The binder covers a mostly helical surface of a rubrerythrin diiron-binding domain-containing protein from Carboxydothermus, where hydrophobic side chains lie among charged and polar ones.

The target reads: MNLDKLVEMLDKALKDEKEAELFYTEVLKATNDYLVREAFVEARHDEREHIVKISDLYRDLTGKSPVITGVLPEKVTNIKEAVQKAIKGEEAAIRDYLEIINYSTLEKVDRVIYEIRNDEIVHLEKFQALYHTL

The starting binder, a nanobody, reads: QVQLQESGGGSVQPGGSLTLSCAASGYTFIILAMGWFRQAPGKENEGVAAILTNKGSTTYADSVKGRFTISRDNAKDTVYLRMNSLKPEDTAIYYCASSTQRELSLSVKLYWGQGTQVTVSS

Every structure here, and every rise, fall or standstill in binding, is computed rather than measured. Numbering runs straight along each chain, following no antibody scheme. Swaps are always in the binder, and the residues they touch are the target's. Each variant is compared with the reference, the best design so far.

In which direction do phenylalanine 29 to isoleucine and tyrosine 111 to lysine push binding? Phe29, in CDR1, rests against Glu91, Ile94 and Arg95, and its backbone hydrogen-bonds to Arg117; Tyr111, in CDR3, grazes Glu125.

Prediction: Sharply downward, with no reliable placement. Isoleucine may cover less surface than the ring, but either swap could be responsible.

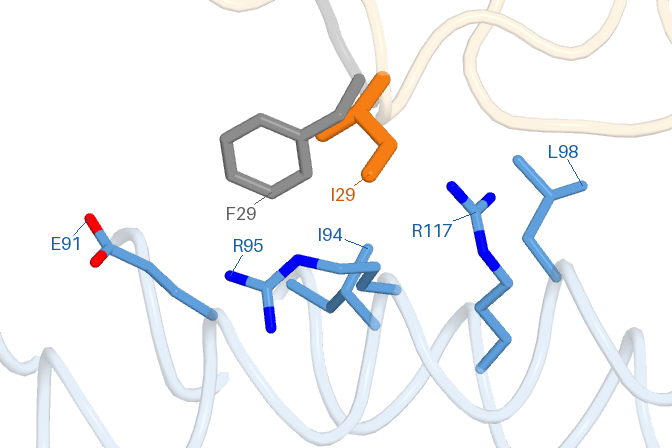
Phenylalanine 29 to isoleucine near Glu91, Ile94 and Arg95, with the old side chain gray, the new one orange and target residues blue. Dashes in these pictures mark polar contacts in a single prediction; a bond that most other predictions lack is treated as absent in the text.

Do tyrosine 27 to aspartate and glutamine 101 to glutamate make a weaker binder? Tyr27 hydrogen-bonds to Glu91 and Gln128 and lies against both and Leu124; Gln101 hydrogen-bonds to Tyr114 and Asn118.

Prediction: Yes, much weaker, and the pose is uncertain. Both add negative charge near target glutamates, so repulsion is plausible.

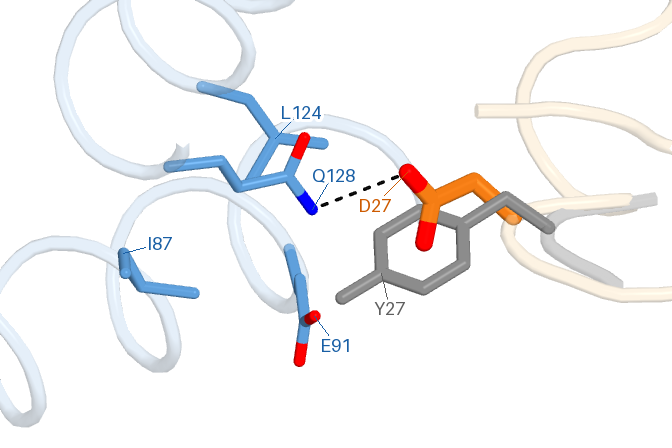
Tyrosine 27 to aspartate beside Glu91, Leu124 and Gln128.

Is arginine 102 to lysine enhancing, neutral or detrimental? Arg102 forms a salt bridge with Asp110 and meets Tyr114 through packing and a backbone hydrogen bond.

Prediction: Strongly detrimental, without a trustworthy pose. The charge survives, so perhaps this design depends on arginine's longer reach to Asp110.

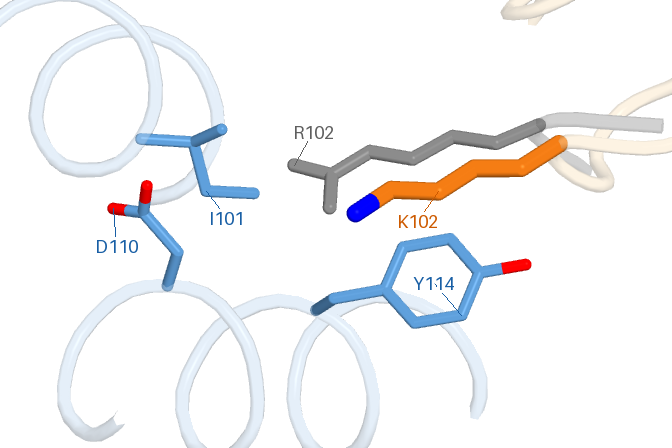
Arginine 102 to lysine near Ile101, Asp110 and Tyr114.

Which way does glutamine 101 to phenylalanine move binding, given Gln101's hydrogen bonds to Tyr114 and Asn118?

Prediction: Far downward, with no dependable complex. A rigid, nonpolar ring may suit this polar spot poorly.

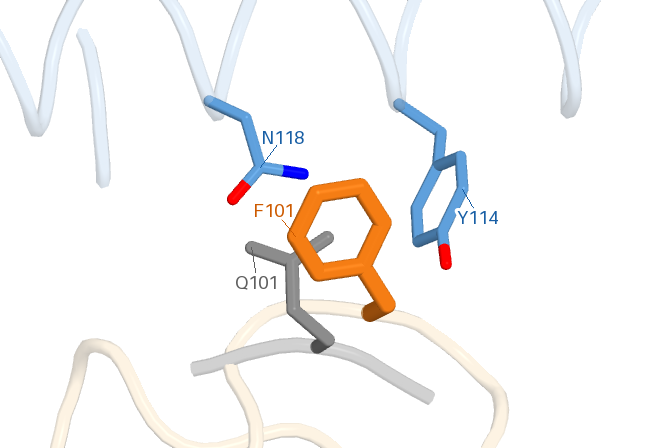
Glutamine 101 to phenylalanine beside Tyr114 and Asn118.

Do phenylalanine 29 to asparagine and threonine 100 to aspartate weaken binding? Phe29 covers Glu91, Ile94 and Arg95, Thr100 touches Ile121, and both backbones bond to Arg117.

Prediction: Yes, greatly, and docking is unresolved. Both swaps bring more polar groups to hydrophobic partners, a likely cost that cannot be divided between them.

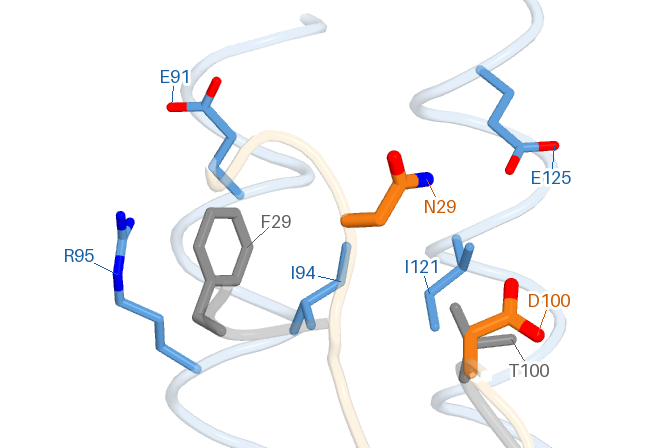
Phenylalanine 29 to asparagine and threonine 100 to aspartate, overlaid on the earlier pose near Ile94 and Ile121.

How would you classify tyrosine 111 to phenylalanine, where Tyr111 only brushes Glu125?

Prediction: Neutral, and the reference stands. Phe111 finds no stable partner, and the binder's Tyr27 stops packing against Glu91. The missing hydroxyl apparently contributes little.

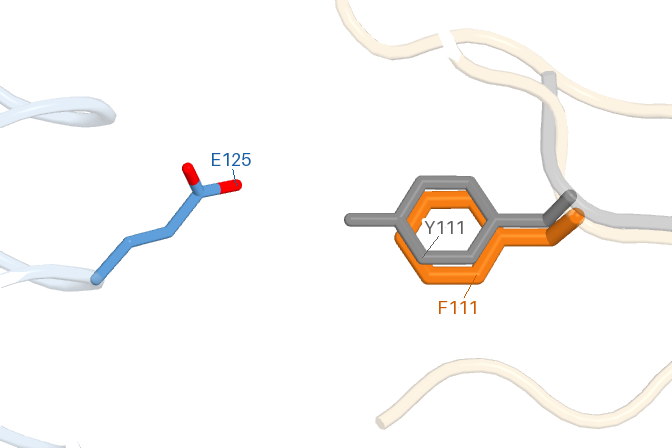
Tyrosine 111 to phenylalanine near Glu125.

Where does leucine 32 to phenylalanine send binding? Leu32, in CDR1, lies against Tyr114 and Arg117.

Prediction: Upward, and this variant becomes the reference. Phe32 keeps both partners and adds Leu98 and Ile101, probably filling a hydrophobic patch more completely.

Elsewhere in the binder, Asn54 trades its hydrogen bond to Asn102 for packing against Ile101. Lys55 takes over the Asp110 salt bridge from Arg102, and Lys109 loses its bridge to Glu125.

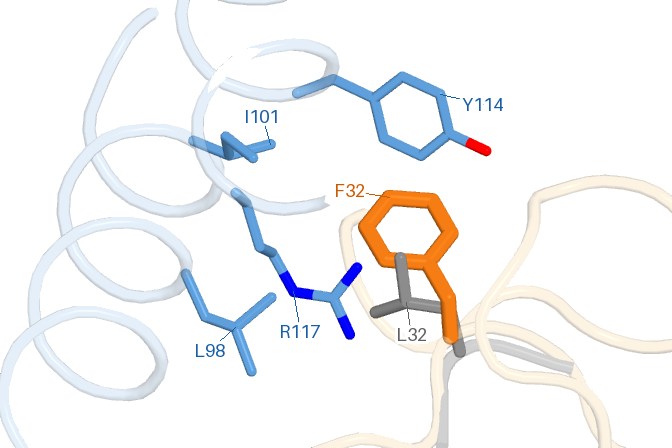
Leucine 32 to phenylalanine among Leu98, Ile101, Tyr114 and Arg117.

Does tyrosine 27 to threonine give a weaker binder? Tyr27 now hydrogen-bonds to Glu91 and Gln128 and leans on Leu124.

Prediction: Yes, far weaker, with no credible pose. Threonine offers a hydroxyl too, but is probably too short to reach these partners.

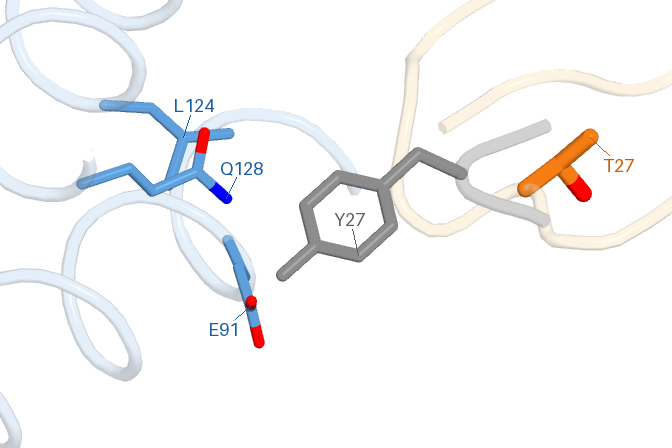
Tyrosine 27 to threonine, overlaid on the earlier pose near Glu91, Leu124 and Gln128.

Are isoleucine 30 to leucine and asparagine 54 to threonine enhancing, neutral or detrimental? Ile30 bonds to Arg117 through its backbone; Asn54, in CDR2, touches Ile101.

Prediction: Enhancing, and both carry forward. Leu30 keeps the bond and reaches Ile94 and Ile121, while Thr54 meets Leu98, Ile101 and Asn102. The binder's Phe29 also recovers its backbone bond to Arg117. Better nonpolar fit at either site could explain the gain.

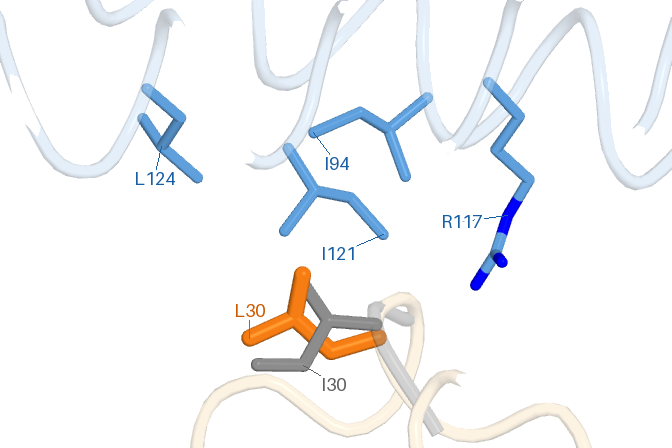
Isoleucine 30 to leucine among Ile94, Arg117, Ile121 and Leu124.

In which direction do threonine 53 to valine, glutamine 101 to arginine and arginine 102 to lysine push binding? Thr53 skims Leu98 and Asn102, Gln101 hydrogen-bonds to Tyr114 and Asn118, and Arg102 holds Tyr114 by backbone and packing.

Prediction: Upward, and all three join the reference. Val53 settles against Leu98, Arg101 only grazes Tyr114, Glu115 and Asn118, and Lys102 preserves the Tyr114 contacts. The binder's Lys55 gains a hydrogen bond to the backbone of Ile101, while Tyr27 loses its Glu91 bond and Leu124 packing.

No swap earns sole credit. Lysine 102, costly earlier, may be acceptable now that Lys55 serves Asp110.

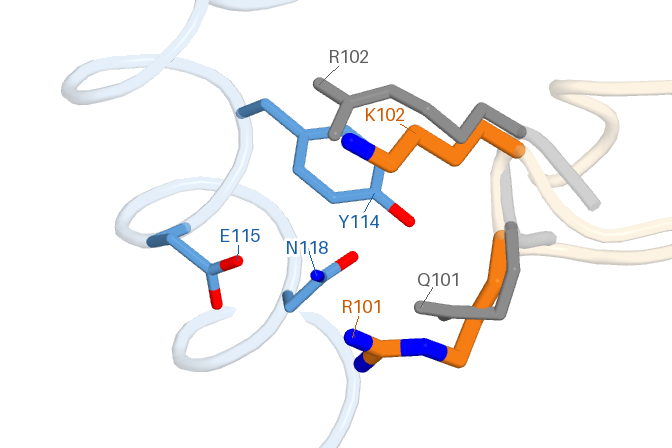
Glutamine 101 to arginine and arginine 102 to lysine near Tyr114, Glu115 and Asn118.

Do threonine 54 to tyrosine and arginine 101 to tyrosine weaken binding? Thr54 sits against Leu98, Ile101 and Asn102; Arg101 lightly touches Tyr114, Glu115 and Asn118.

Prediction: Yes, weaker. Tyr54 keeps Ile101 and Asn102, Tyr101 meets Asn118, and the binder's Phe32 gains contact with Arg117. But positions 53 and 54 both lose Leu98, and Phe29 loses its Arg117 bond, suggesting that the added bulk shifts the loops.

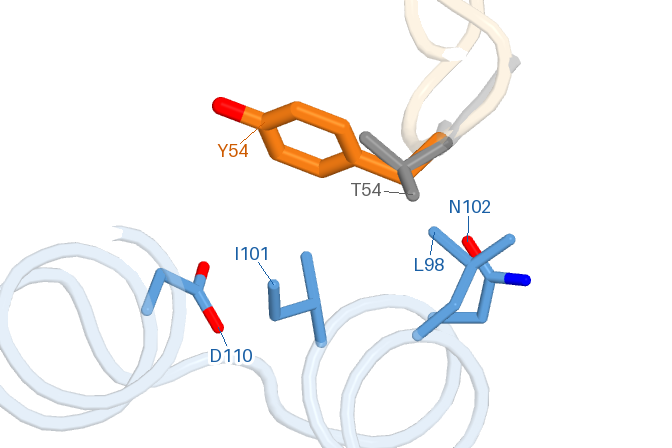
Threonine 54 to tyrosine near Leu98, Ile101 and Asn102.

How do you classify leucine 30 to proline with arginine 101 to lysine? Leu30 contacts Ile94 and Ile121 and bonds to Arg117 through its backbone; Arg101 skims Tyr114, Glu115 and Asn118.

Prediction: Severely detrimental, with placement in doubt. Proline constrains the backbone and may disturb the Arg117 bond, though the lysine could contribute.

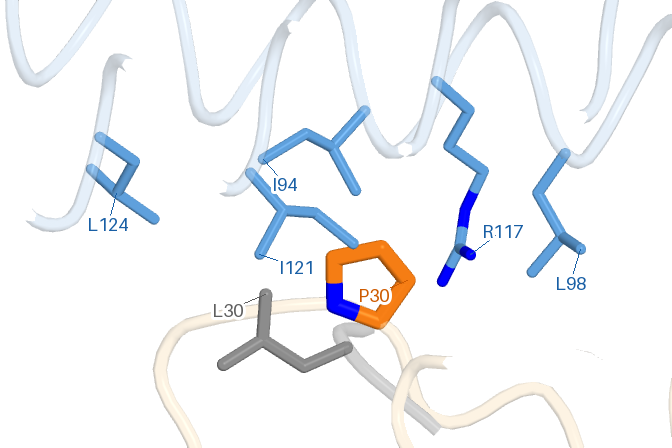
Leucine 30 to proline, overlaid on the earlier pose near Ile94, Arg117 and Ile121.

Which way does phenylalanine 32 to aspartate take binding, with Phe32 nestled against Leu98, Ile101 and Tyr114?

Prediction: Steeply downward, and no convincing pose emerges. Aspartate probably gives up the packing while placing a charge against a greasy surface.

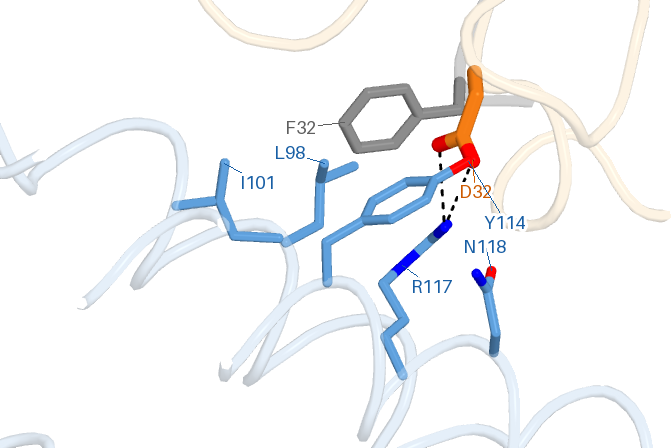
Phenylalanine 32 to aspartate among Leu98, Ile101 and Tyr114.

Do isoleucine 31 to phenylalanine and valine 53 to serine make a weaker binder? Ile31 grazes Leu98 and Arg117; Val53 presses against Leu98.

Prediction: Yes, much weaker. Phe31 adds no contact, and Ser53 merely brushes Leu98 and Asn102. The binder's Tyr27 regains its Glu91 bond, but Lys55 loses its bond to Ile101. A loosened CDR2 is plausible, though these changes hardly explain so large a drop.

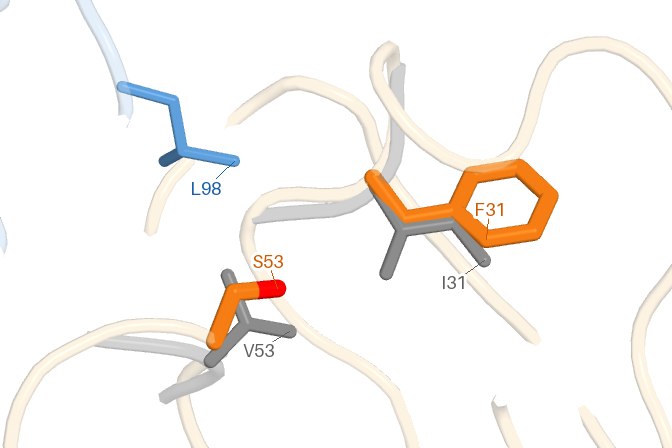
Valine 53 to serine and isoleucine 31 to phenylalanine around Leu98.

Are phenylalanine 32 to leucine, threonine 54 to phenylalanine and lysine 102 to arginine enhancing, neutral or detrimental? Phe32 and Thr54 share Leu98 and Ile101, Thr54 also meets Asn102, and Phe32 and Lys102 both touch Tyr114.

Prediction: Strongly detrimental, with no settled binding mode. Two swaps restore starting residues, one undoing an earlier gain, and the ring at 54 may add crowding.

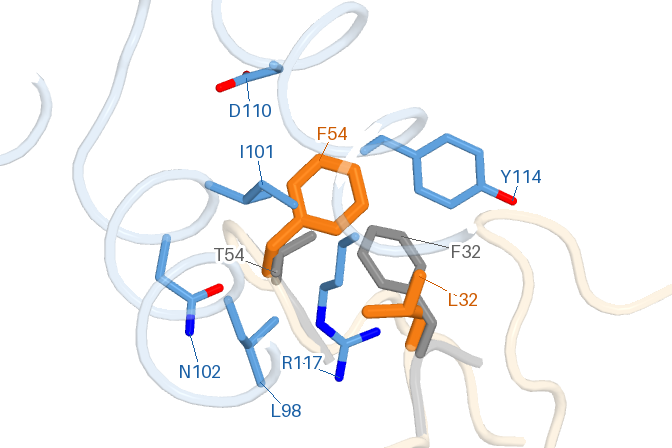
Phenylalanine 32 to leucine and threonine 54 to phenylalanine near Leu98, Ile101 and Tyr114.

Where do lysine 55 to threonine, arginine 101 to tyrosine and glutamate 103 to methionine push binding? Lys55 bridges to Asp110 and hydrogen-bonds to the backbones of Ile101 and Ser104. Arg101 and Glu103 brush Tyr114, the former also Glu115 and Asn118.

Prediction: Far downward, without a reliable structure. Threonine lacks lysine's charge and reach, a likely cause, although the swaps are not separated.

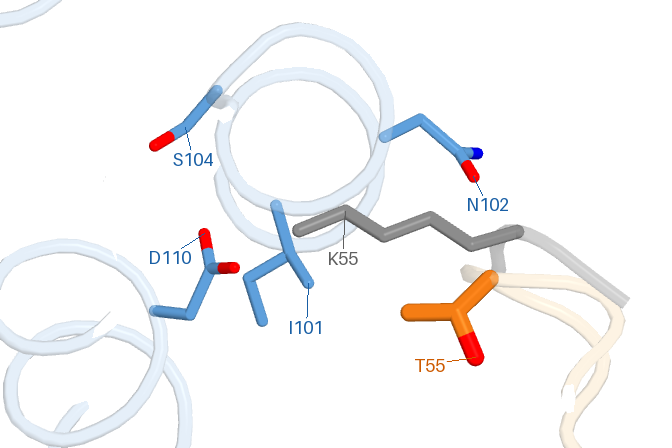
Lysine 55 to threonine, overlaid on the earlier pose near Ile101, Ser104 and Asp110.

Do tyrosine 27 to leucine and phenylalanine 32 to isoleucine weaken binding? Tyr27 now only skims Glu91 and Gln128; Phe32 spans Leu98, Ile101 and Tyr114.

Prediction: Yes, greatly. Leu27 stays marginal, and Ile32 retains only Tyr114. The binder's Val53 loses Leu98 and Lys55 its Ile101 bond, hinting that the ring at 32 helps seat CDR2, though the swap at 27 may share the blame.

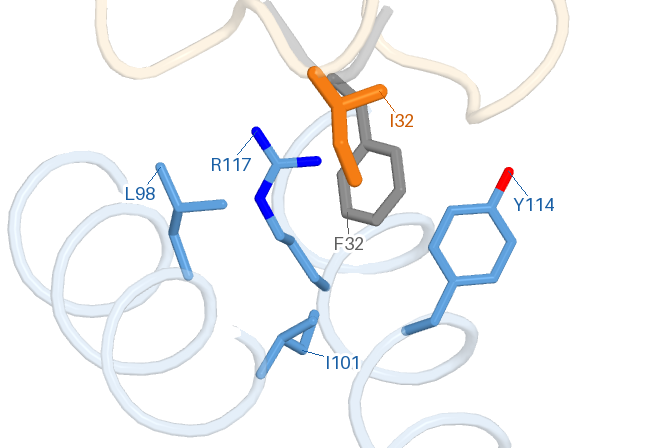
Phenylalanine 32 to isoleucine among Leu98, Ile101, Tyr114 and Arg117.

The best design overall carries Leu30, Phe32, Val53, Thr54, Arg101 and Lys102. It is predicted to bind far better than the start, with a confidently modelled interface.

Its sequence is: QVQLQESGGGSVQPGGSLTLSCAASGYTFLIFAMGWFRQAPGKENEGVAAILVTKGSTTYADSVKGRFTISRDNAKDTVYLRMNSLKPEDTAIYYCASSTRKELSLSVKLYWGQGTQVTVSS

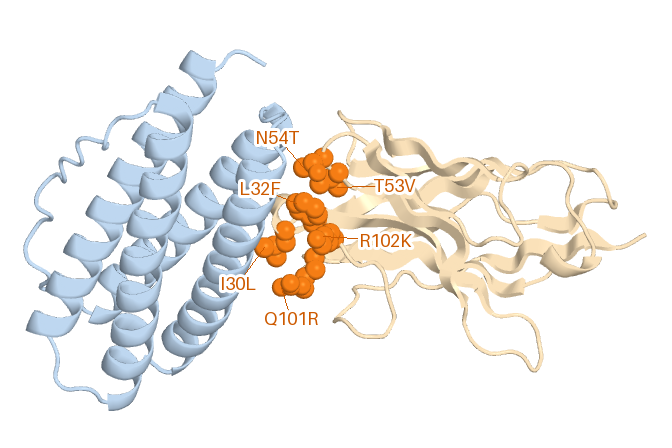
The final complex, with the target pale blue, the binder pale orange and side chains that differ from the start as orange spheres.

What does this target want? The predictions favor hydrophobic cover from CDR1: phenylalanine at 29 over Glu91, Ile94, Arg95 and Leu124, leucine at 30 against Ile94 and Ile121, and, most clearly, phenylalanine at 32 across Leu98, Ile101 and Tyr114. In CDR2 they favor compact valine and threonine at 53 and 54 beside Leu98, and a long, positive lysine at 55 for Asp110. The binder's backbone holds Arg117 from positions 29, 30 and 100, and Tyr114 from 102, where the choice of lysine or arginine appears to depend on context.

They disfavor shrinking Tyr27 or Phe32 and putting acids against the hydrophobic patch. Proline at 30 and rings at 54 or 101 also look best avoided, though most of that evidence comes from combined swaps.